A binder for this site on the chemotaxis protein CheW from Xanthomonadales has to satisfy a mixed surface: exposed hydrophobic side chains lie among amides, hydroxyls and backbone groups that give up water when covered. The starting design is a helical minibinder of 68 residues. All structures and binding effects described here come from prediction, not from laboratory measurement.

Target sequence: MAGVSPFDTLLDYEQRSLAHVAGLPEQIDAPGLWRGIAFRLGQRRLAASITEVTEILSFPVLTSVPGSKFWLMGVANVRGNLVSVIDVRGFIEGERSTHNEKSRVLVIRQHGSLVGLLVDEILGQRAFVDANLREGEMEADERYRRYIERFYETSGTGYGIFSMAALTRTPEFTQAAI

Starting binder sequence: MSPRERRLEELRREMERALREGDGEAAFEALIGMIELFNGSRDDPAIQEKIMEAYVESLRLYLKKFGQ

Here is the predicted structure of the unmutated complex.
């Protein structure tokens, strides 16, 4: 079907807003500008720094690792790199996630190699400035709190800033994400 | 036997020894070595396939013995 979904319309709006912010000379050079990739884990809208995300992929062909934790989806050859693929929501919440056609893999660098993070949906690029900061807000769920540094808001929509560095320093994650 | 095949066999033996001795650090280093060998072998898909097979088996055994 060639129609435009409501979600495509909303994403296009946010991408035009991001491009407008990114296209203005003073905003490109503006102090405090933060850019990231917005994504969803369950009901949570999060964003990771654009400098932490190497690329975004559809679900790759995986080789299973029998007997591994359920959140280690498998290992893939991504353009000649050996990449472990981790179900991030499953890792953080301790239960298997459901995957669908919206699921994507965020590729990040861990200790000089690559690891793939399966997320529930990619919401597009976002740009925030200090004025967008939600002062004093903290993630209530302890399992997520260690990974969410702060919150930004634009147009009534909030985003928790997800630290890939904190994730990759978690011992259980490092062991499986080699 | 090619240099890459020789290196892979060396890494397999290091993994086997580390598993037998309960040396988790040595086992982890062998896995890293396999990743590095894989990433350095992009010009030879056949050897990359062999490395992937060895890596998956080694990772399975590593996680079984030292996982969490």
């Amino acid at each position: 079907m060639a129609g435009v979904s409501p979600f495509d319309t909303l994403l296009d709006y946010e991408q035009r807003s991001l491009a407008h912010v990114a296209g203005l000379p003073e905003q490109i050079d503006a102090p405090g500008l933060w850019r990231g990739i917005a994504f969803r884990l369950g009901q949570r809208r999060l964003a990771a720094s654009i400098t932490e995300v190497t690329e975004i992929l559809s679900f790759p062909v995986l080789t299973s690792v029998p007997g591994s934790k359920f959140w280690l989806m498998g290992v893939a050859n991504v353009r000649g790199n050996l990449v472990s693929v981790i179900d991030v929501r499953g890792f953080i919440e301790g239960e298997r996630s459901t995957h669908n056609e919206k699921s994507r893999v965020l590729v990040i660098r861990q200790h000089g190699s690559l690891v793939g993070l399966l997320v529930d949906e990619i919401l597009g690029q976002r740009a925030f400035v200090d004025a967008n900061l939600r002062e004093g807000e903290m993630e209530a769920d302890e399992r997520y709190r260690r990974y969410i540094e702060r919150f930004y808001e634009t147009s009534g929509t909030g985003y928790g800033i997800f630290s890939m560095a904190a994730l990759t320093r978690t011992p259980e994650f490092t062991q499986a994400a080699i | 036997m090619s240099p890459r095949e020789r290196r892979l066999e060396e890494l397999r033996r290091e993994m086997e020894r580390a598993l037998r001795e309960g040396d988790g650090e040595a086992a982890f280093e062998a896995l890293i070595g396999m990743i590095e060998l894989f990433n350095g072998s992009r010009d030879d898909p056949a050897i990359q396939e062999k490395i992937m097979e060895a890596y998956v088996e080694s990772l399975r055994l590593y996680l079984k013995k030292f996982g969490q």

Mutations are always in the binder, and each variant is compared with the parent sequence, the best design up to that point.

The first variant changes V to P at position 56 and F to L at position 66, and predicted binding is greatly reduced. Both sit in helix 3. V56 rests on target T63 and V65, which proline only grazes, and L66 lacks F66's backbone hydrogen bond to target Q175. Proline may also distort the helix.

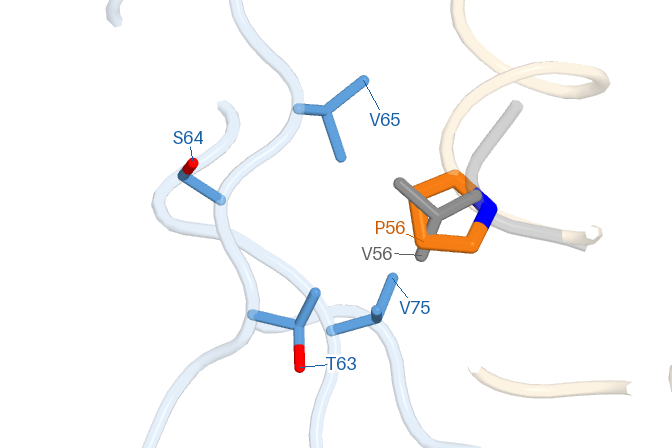
V to P at position 56 beside target T63, S64, V65 and V75, with the old side chain gray, the new one orange and target residues blue. Throughout, dashed lines are the polar contacts of just the one model drawn; the text follows the consensus of the predictions, so the two can differ.

With F to L at position 38 and F to W at position 66, predicted binding falls sharply. No reliable complex emerges. In the parent sequence, F38 in helix 2 covers target N77, G80, N81 and L82, a patch that leucine may be too small to span, though the bulky tryptophan could also be responsible.

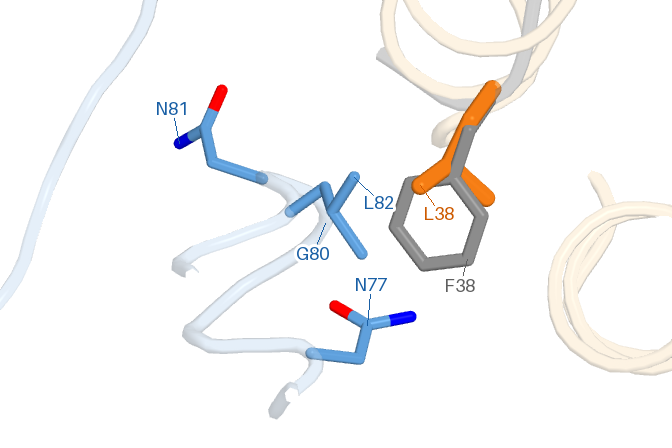
F to L at position 38, with target N77, G80, N81 and L82.

Mutating Q to P at position 48 and Q to Y at position 68 greatly reduces predicted binding. The binder's placement becomes uncertain. Proline cannot reproduce the hydrogen bond from Q48, in helix 3, to the target G80 backbone, while tyrosine puts a ring where the terminal Q68 meets target K69.

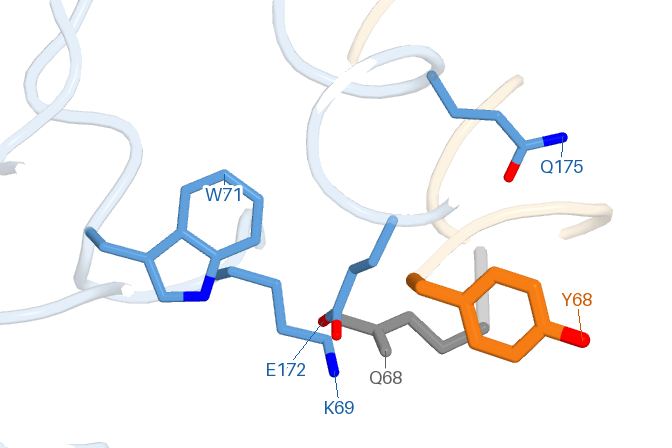
Q to Y at position 68, with target K69, W71, E172 and Q175.

Y to F at position 55, combined with V to Q at position 56, leaves predicted binding much reduced. There is no dependable structure to inspect. The ring that lies against target V75 and L82 loses its hydroxyl, and the valine facing target V65 becomes longer and polar; either could matter.

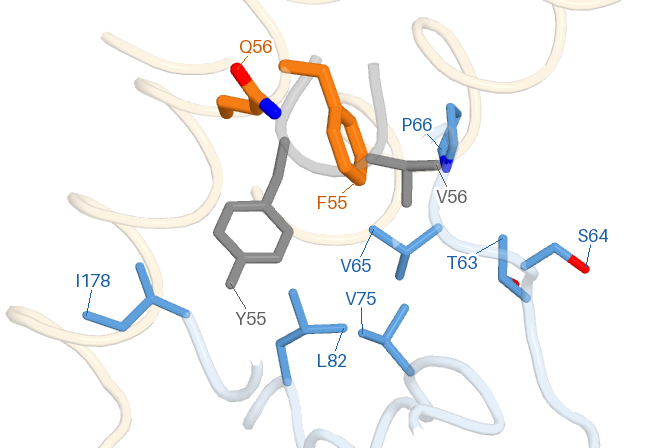
Y to F at position 55 and V to Q at position 56, with target T63, V65, V75 and L82.

Predicted binding drops steeply with I to L at position 32 and V to S at position 56. L32, in helix 2, makes fuller contact with target I178, but serine hardly reaches target T63 and V65, and binder L59 also leaves V65. A small polar residue probably covers this patch poorly.

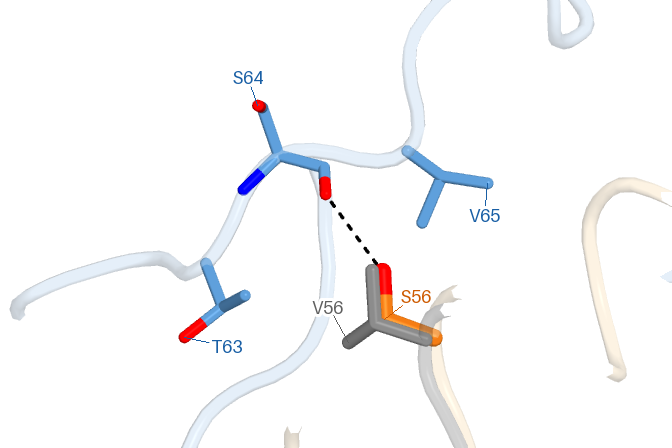
V to S at position 56, with target T63, S64 and V65.

For F to H at position 28 with V to Y at position 56, predicted binding is greatly reduced. The complex cannot be modelled reliably. Histidine makes the helix 2 ring beside target I178 more polar, and tyrosine may be too large for valine's place against target T63 and V65.

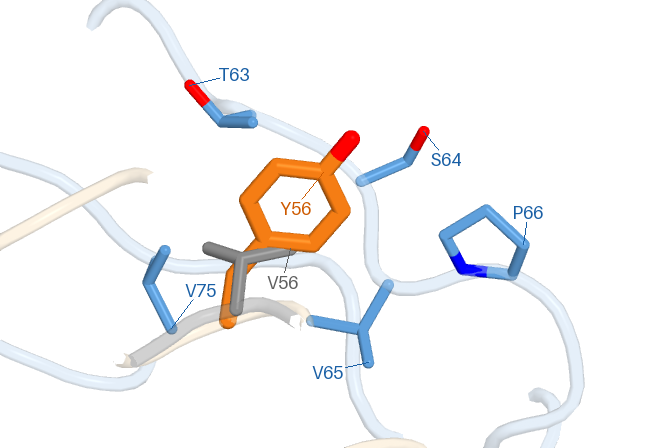
V to Y at position 56, with target T63, V65, P66 and V75.

N to Q at position 39 and Q to E at position 48 together cause a large reduction in predicted binding. Q39, in helix 2, hydrogen bonds to target N81 but gives up asparagine's bond to the target L82 backbone. E48 loses the bond to target G80, plausibly because a carboxylate cannot donate to a carbonyl. Binder R42 also loses its hydrogen bonds to target G80 and N81.

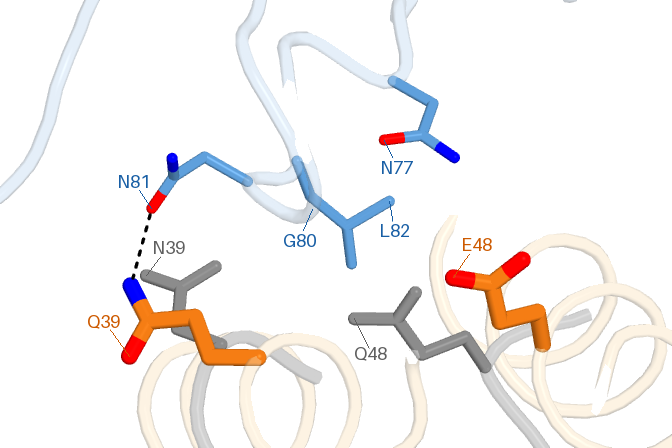
N to Q at position 39 and Q to E at position 48, with target N77, G80, N81 and L82.

When helix 3 takes M to L at position 52 and L to F at position 63, predicted binding is reduced. Leucine only brushes target V75 and L82, which the longer methionine covers. F63 trades target Q175 for S68 and L72, and binder F66 loses its backbone bond to Q175.

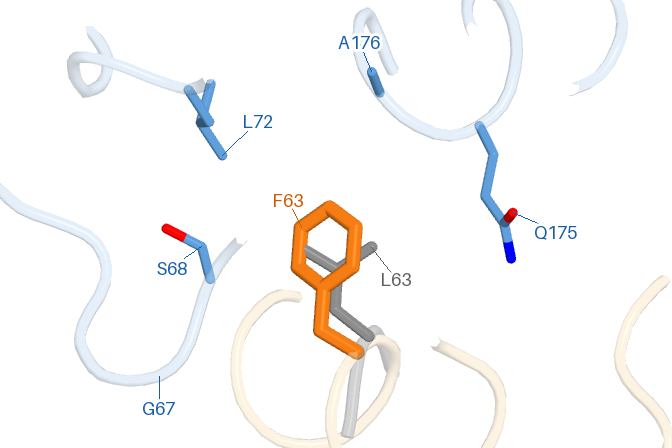
L to F at position 63, with target S68, L72, Q175 and A176.

A to I at position 30 and Q to M at position 68 improve predicted binding. Position 30, in helix 2, has no stable target contact with either residue. M68 moves from target K69 to P171 and E172, keeping the backbone bond to target Q175. The gain could reflect this contact or an effect of I30 on the binder's fold. Both mutations enter the parent sequence.

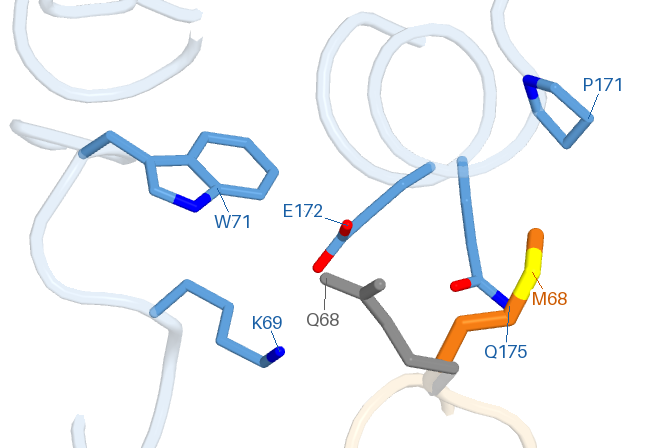
Q to M at position 68, with target K69, P171, E172 and Q175.

With I to A at position 32 and M to Q at position 68, predicted binding is improved, and this variant becomes the parent sequence. Alanine largely withdraws from target I178, while the restored Q68 forms backbone hydrogen bonds to target K69 and Q175. Methionine is thus dispensable, although the source of the gain is unresolved.

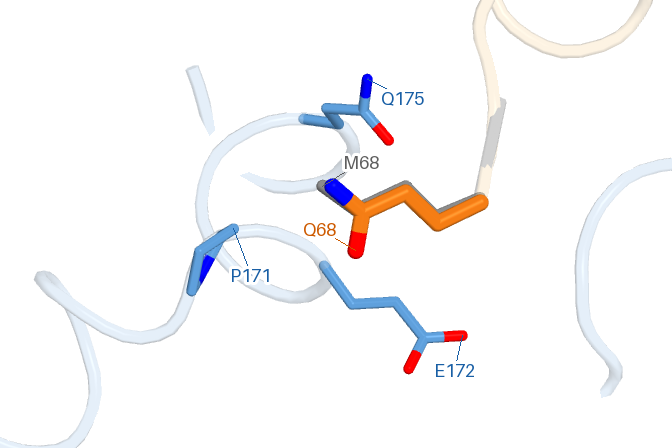
M to Q at position 68, with target P171, E172 and Q175.

Introducing L to Y at position 31 and Y to L at position 62 reduces predicted binding severely. No trustworthy arrangement is found. A large polar ring replaces the helix 2 leucine on target I178, and helix 3 loses the ring lying against target Q175, so crowding and lost coverage are both possible.

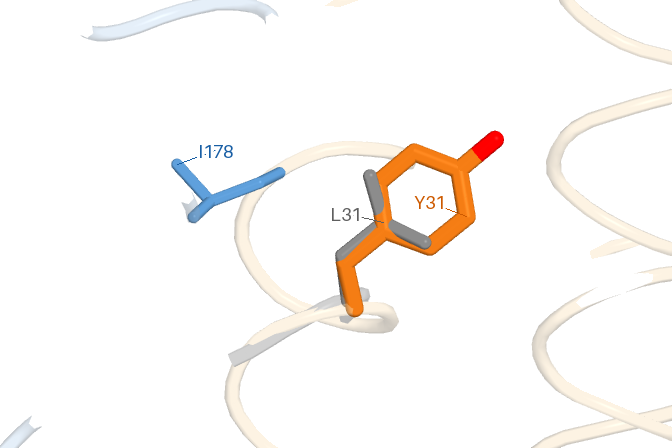
L to Y at position 31, with target I178.

Predicted binding is greatly reduced by N to T at position 39 with Y to F at position 55. The modelled complex is again unreliable. Threonine may be too short to reach the target L82 backbone as asparagine does, and the effect of removing the Y55 hydroxyl remains unseparated.

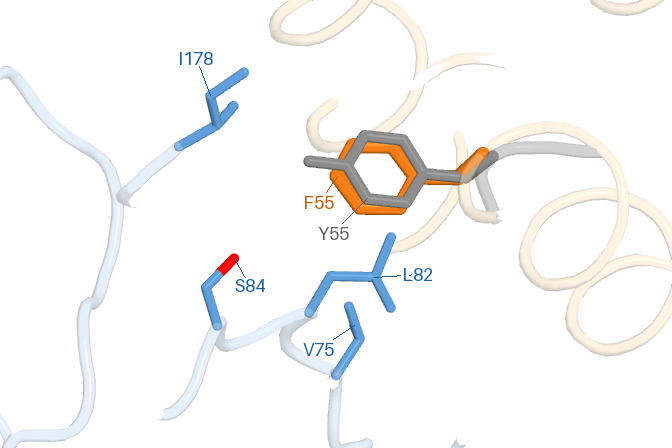
Y to F at position 55, with target V75, L82, S84 and I178.

A variant with L to M at position 31 and A to E at position 32 has reduced predicted binding. M31 still contacts target I178, and E32, like alanine, scarcely does. The contacts do not explain the decline.

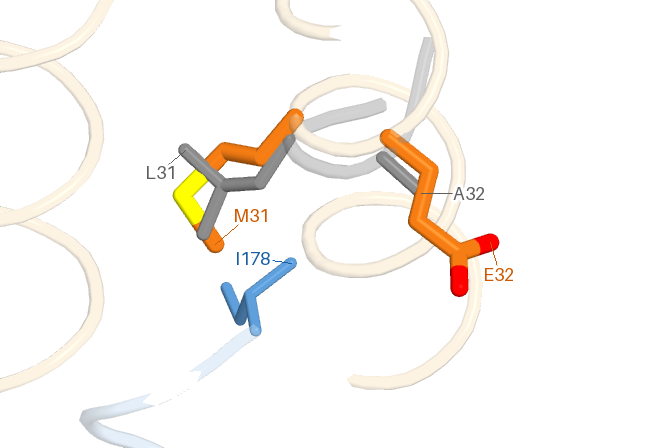
L to M at position 31 and A to E at position 32, with target I178.

After A to K at position 32 and G to D at position 40, predicted binding is essentially unchanged. Lysine reaches target I178, position 40 in helix 2 stays clear of the target, and binder Y55 loses contact with target V75. The parent sequence is retained.

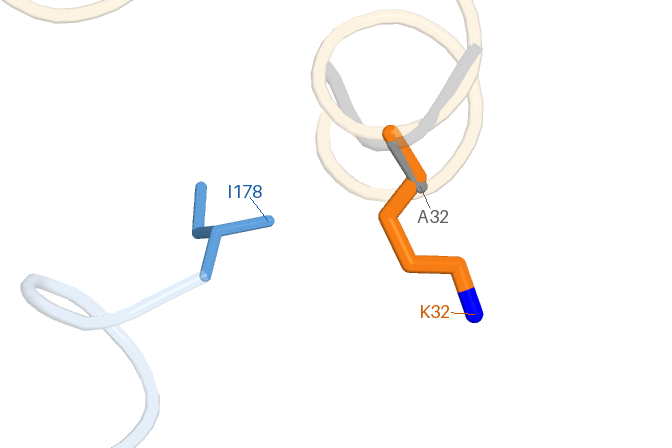
A to K at position 32, with target I178.

Pairing F to H at position 28 with L to K at position 59 improves predicted binding. H28 keeps contact with target I178 but not T174. K59, in helix 3, retains leucine's contact with target V65, adds V75, and hydrogen bonds to target S84 and the backbone of A176 and I178. Binder Y55 also gains a bond to the I178 backbone. Lysine plausibly suits this spot because its carbon chain covers the valines while its amine reaches oxygen atoms, though neither mutation is tested alone. Both are carried forward.

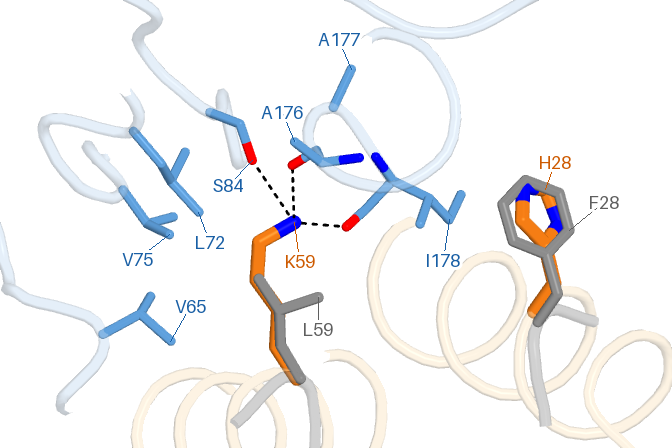
L to K at position 59 and F to H at position 28, with target V65, V75, S84, A176 and I178.

L to F at both positions 31 and 63 reduces predicted binding. F31 stays on target I178, but F63 leaves target Q175 for V65, G67, S68 and L72. Binder K59 gains a bond to the Q175 backbone while losing target V75 and S84, suggesting that the added bulk shifts the fit.

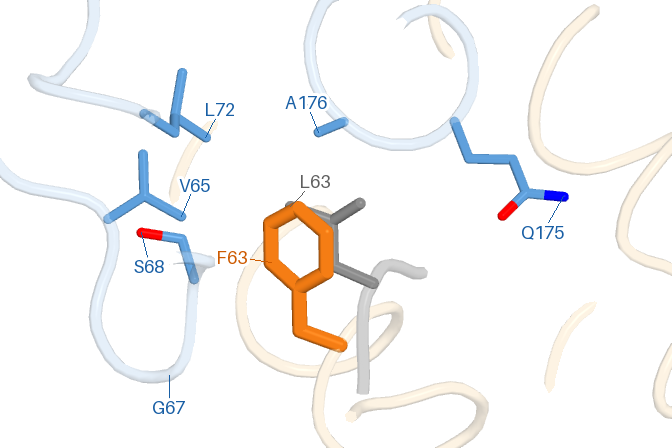
L to F at position 63, with target V65, G67, S68, L72 and Q175.

With H to V at position 28 and R to T at position 42, predicted binding is much reduced. V28 still meets target I178. In the loop after helix 2, threonine touches target G80 but lacks arginine's hydrogen bonds to G80 and N81, probably for want of reach. Binder K59 again loses target V75 and S84.

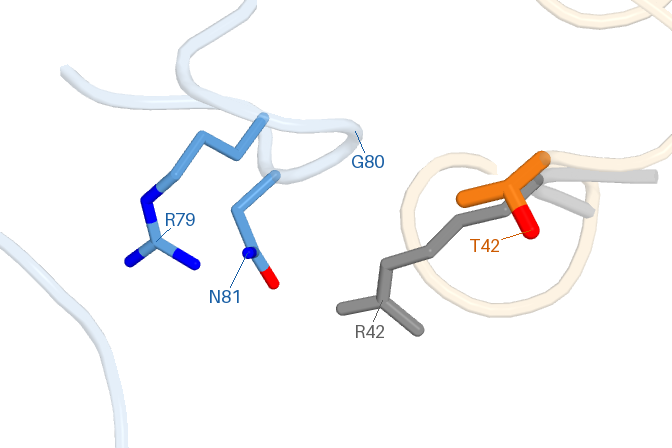
R to T at position 42, with target R79, G80 and N81.

The best design overall carries H28, I30, A32 and K59. Its predicted binding is greatly improved over the start, and its interface is modelled with confidence.

Final binder sequence: MSPRERRLEELRREMERALREGDGEAAHEILAGMIELFNGSRDDPAIQEKIMEAYVESKRLYLKKFGQ

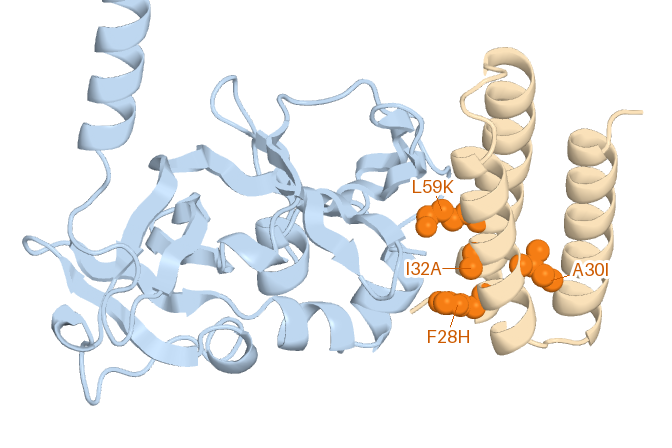
The final complex, with the target pale blue, the binder pale orange and side chains that differ from the start as orange spheres.

Because mutations come in pairs, the preferences of single positions are inferences. The predictions favor hydrophobic coverage of target V65, V75, L82 and I178, supplied by binder L31, I35, M52, Y55 and a compact V56, with an aromatic F38 across the target's N77 to L82 stretch. They favor hydrogen bond donors of suitable length, binder N39, R42 and Q48, facing target G80, N81 and L82, and a lysine at binder position 59 linking target S84 to the backbone of A176 and I178. Binder Y62, L63, F66 and Q68 hold target Q175.

Changes to avoid, as predicted in these pairs, are proline in helix 3, polar or bulky residues at binder position 56, loss of the Y55 hydroxyl, larger rings at positions 31 and 63, and swaps that alter the reach or charge of the donors at 39, 42 and 48.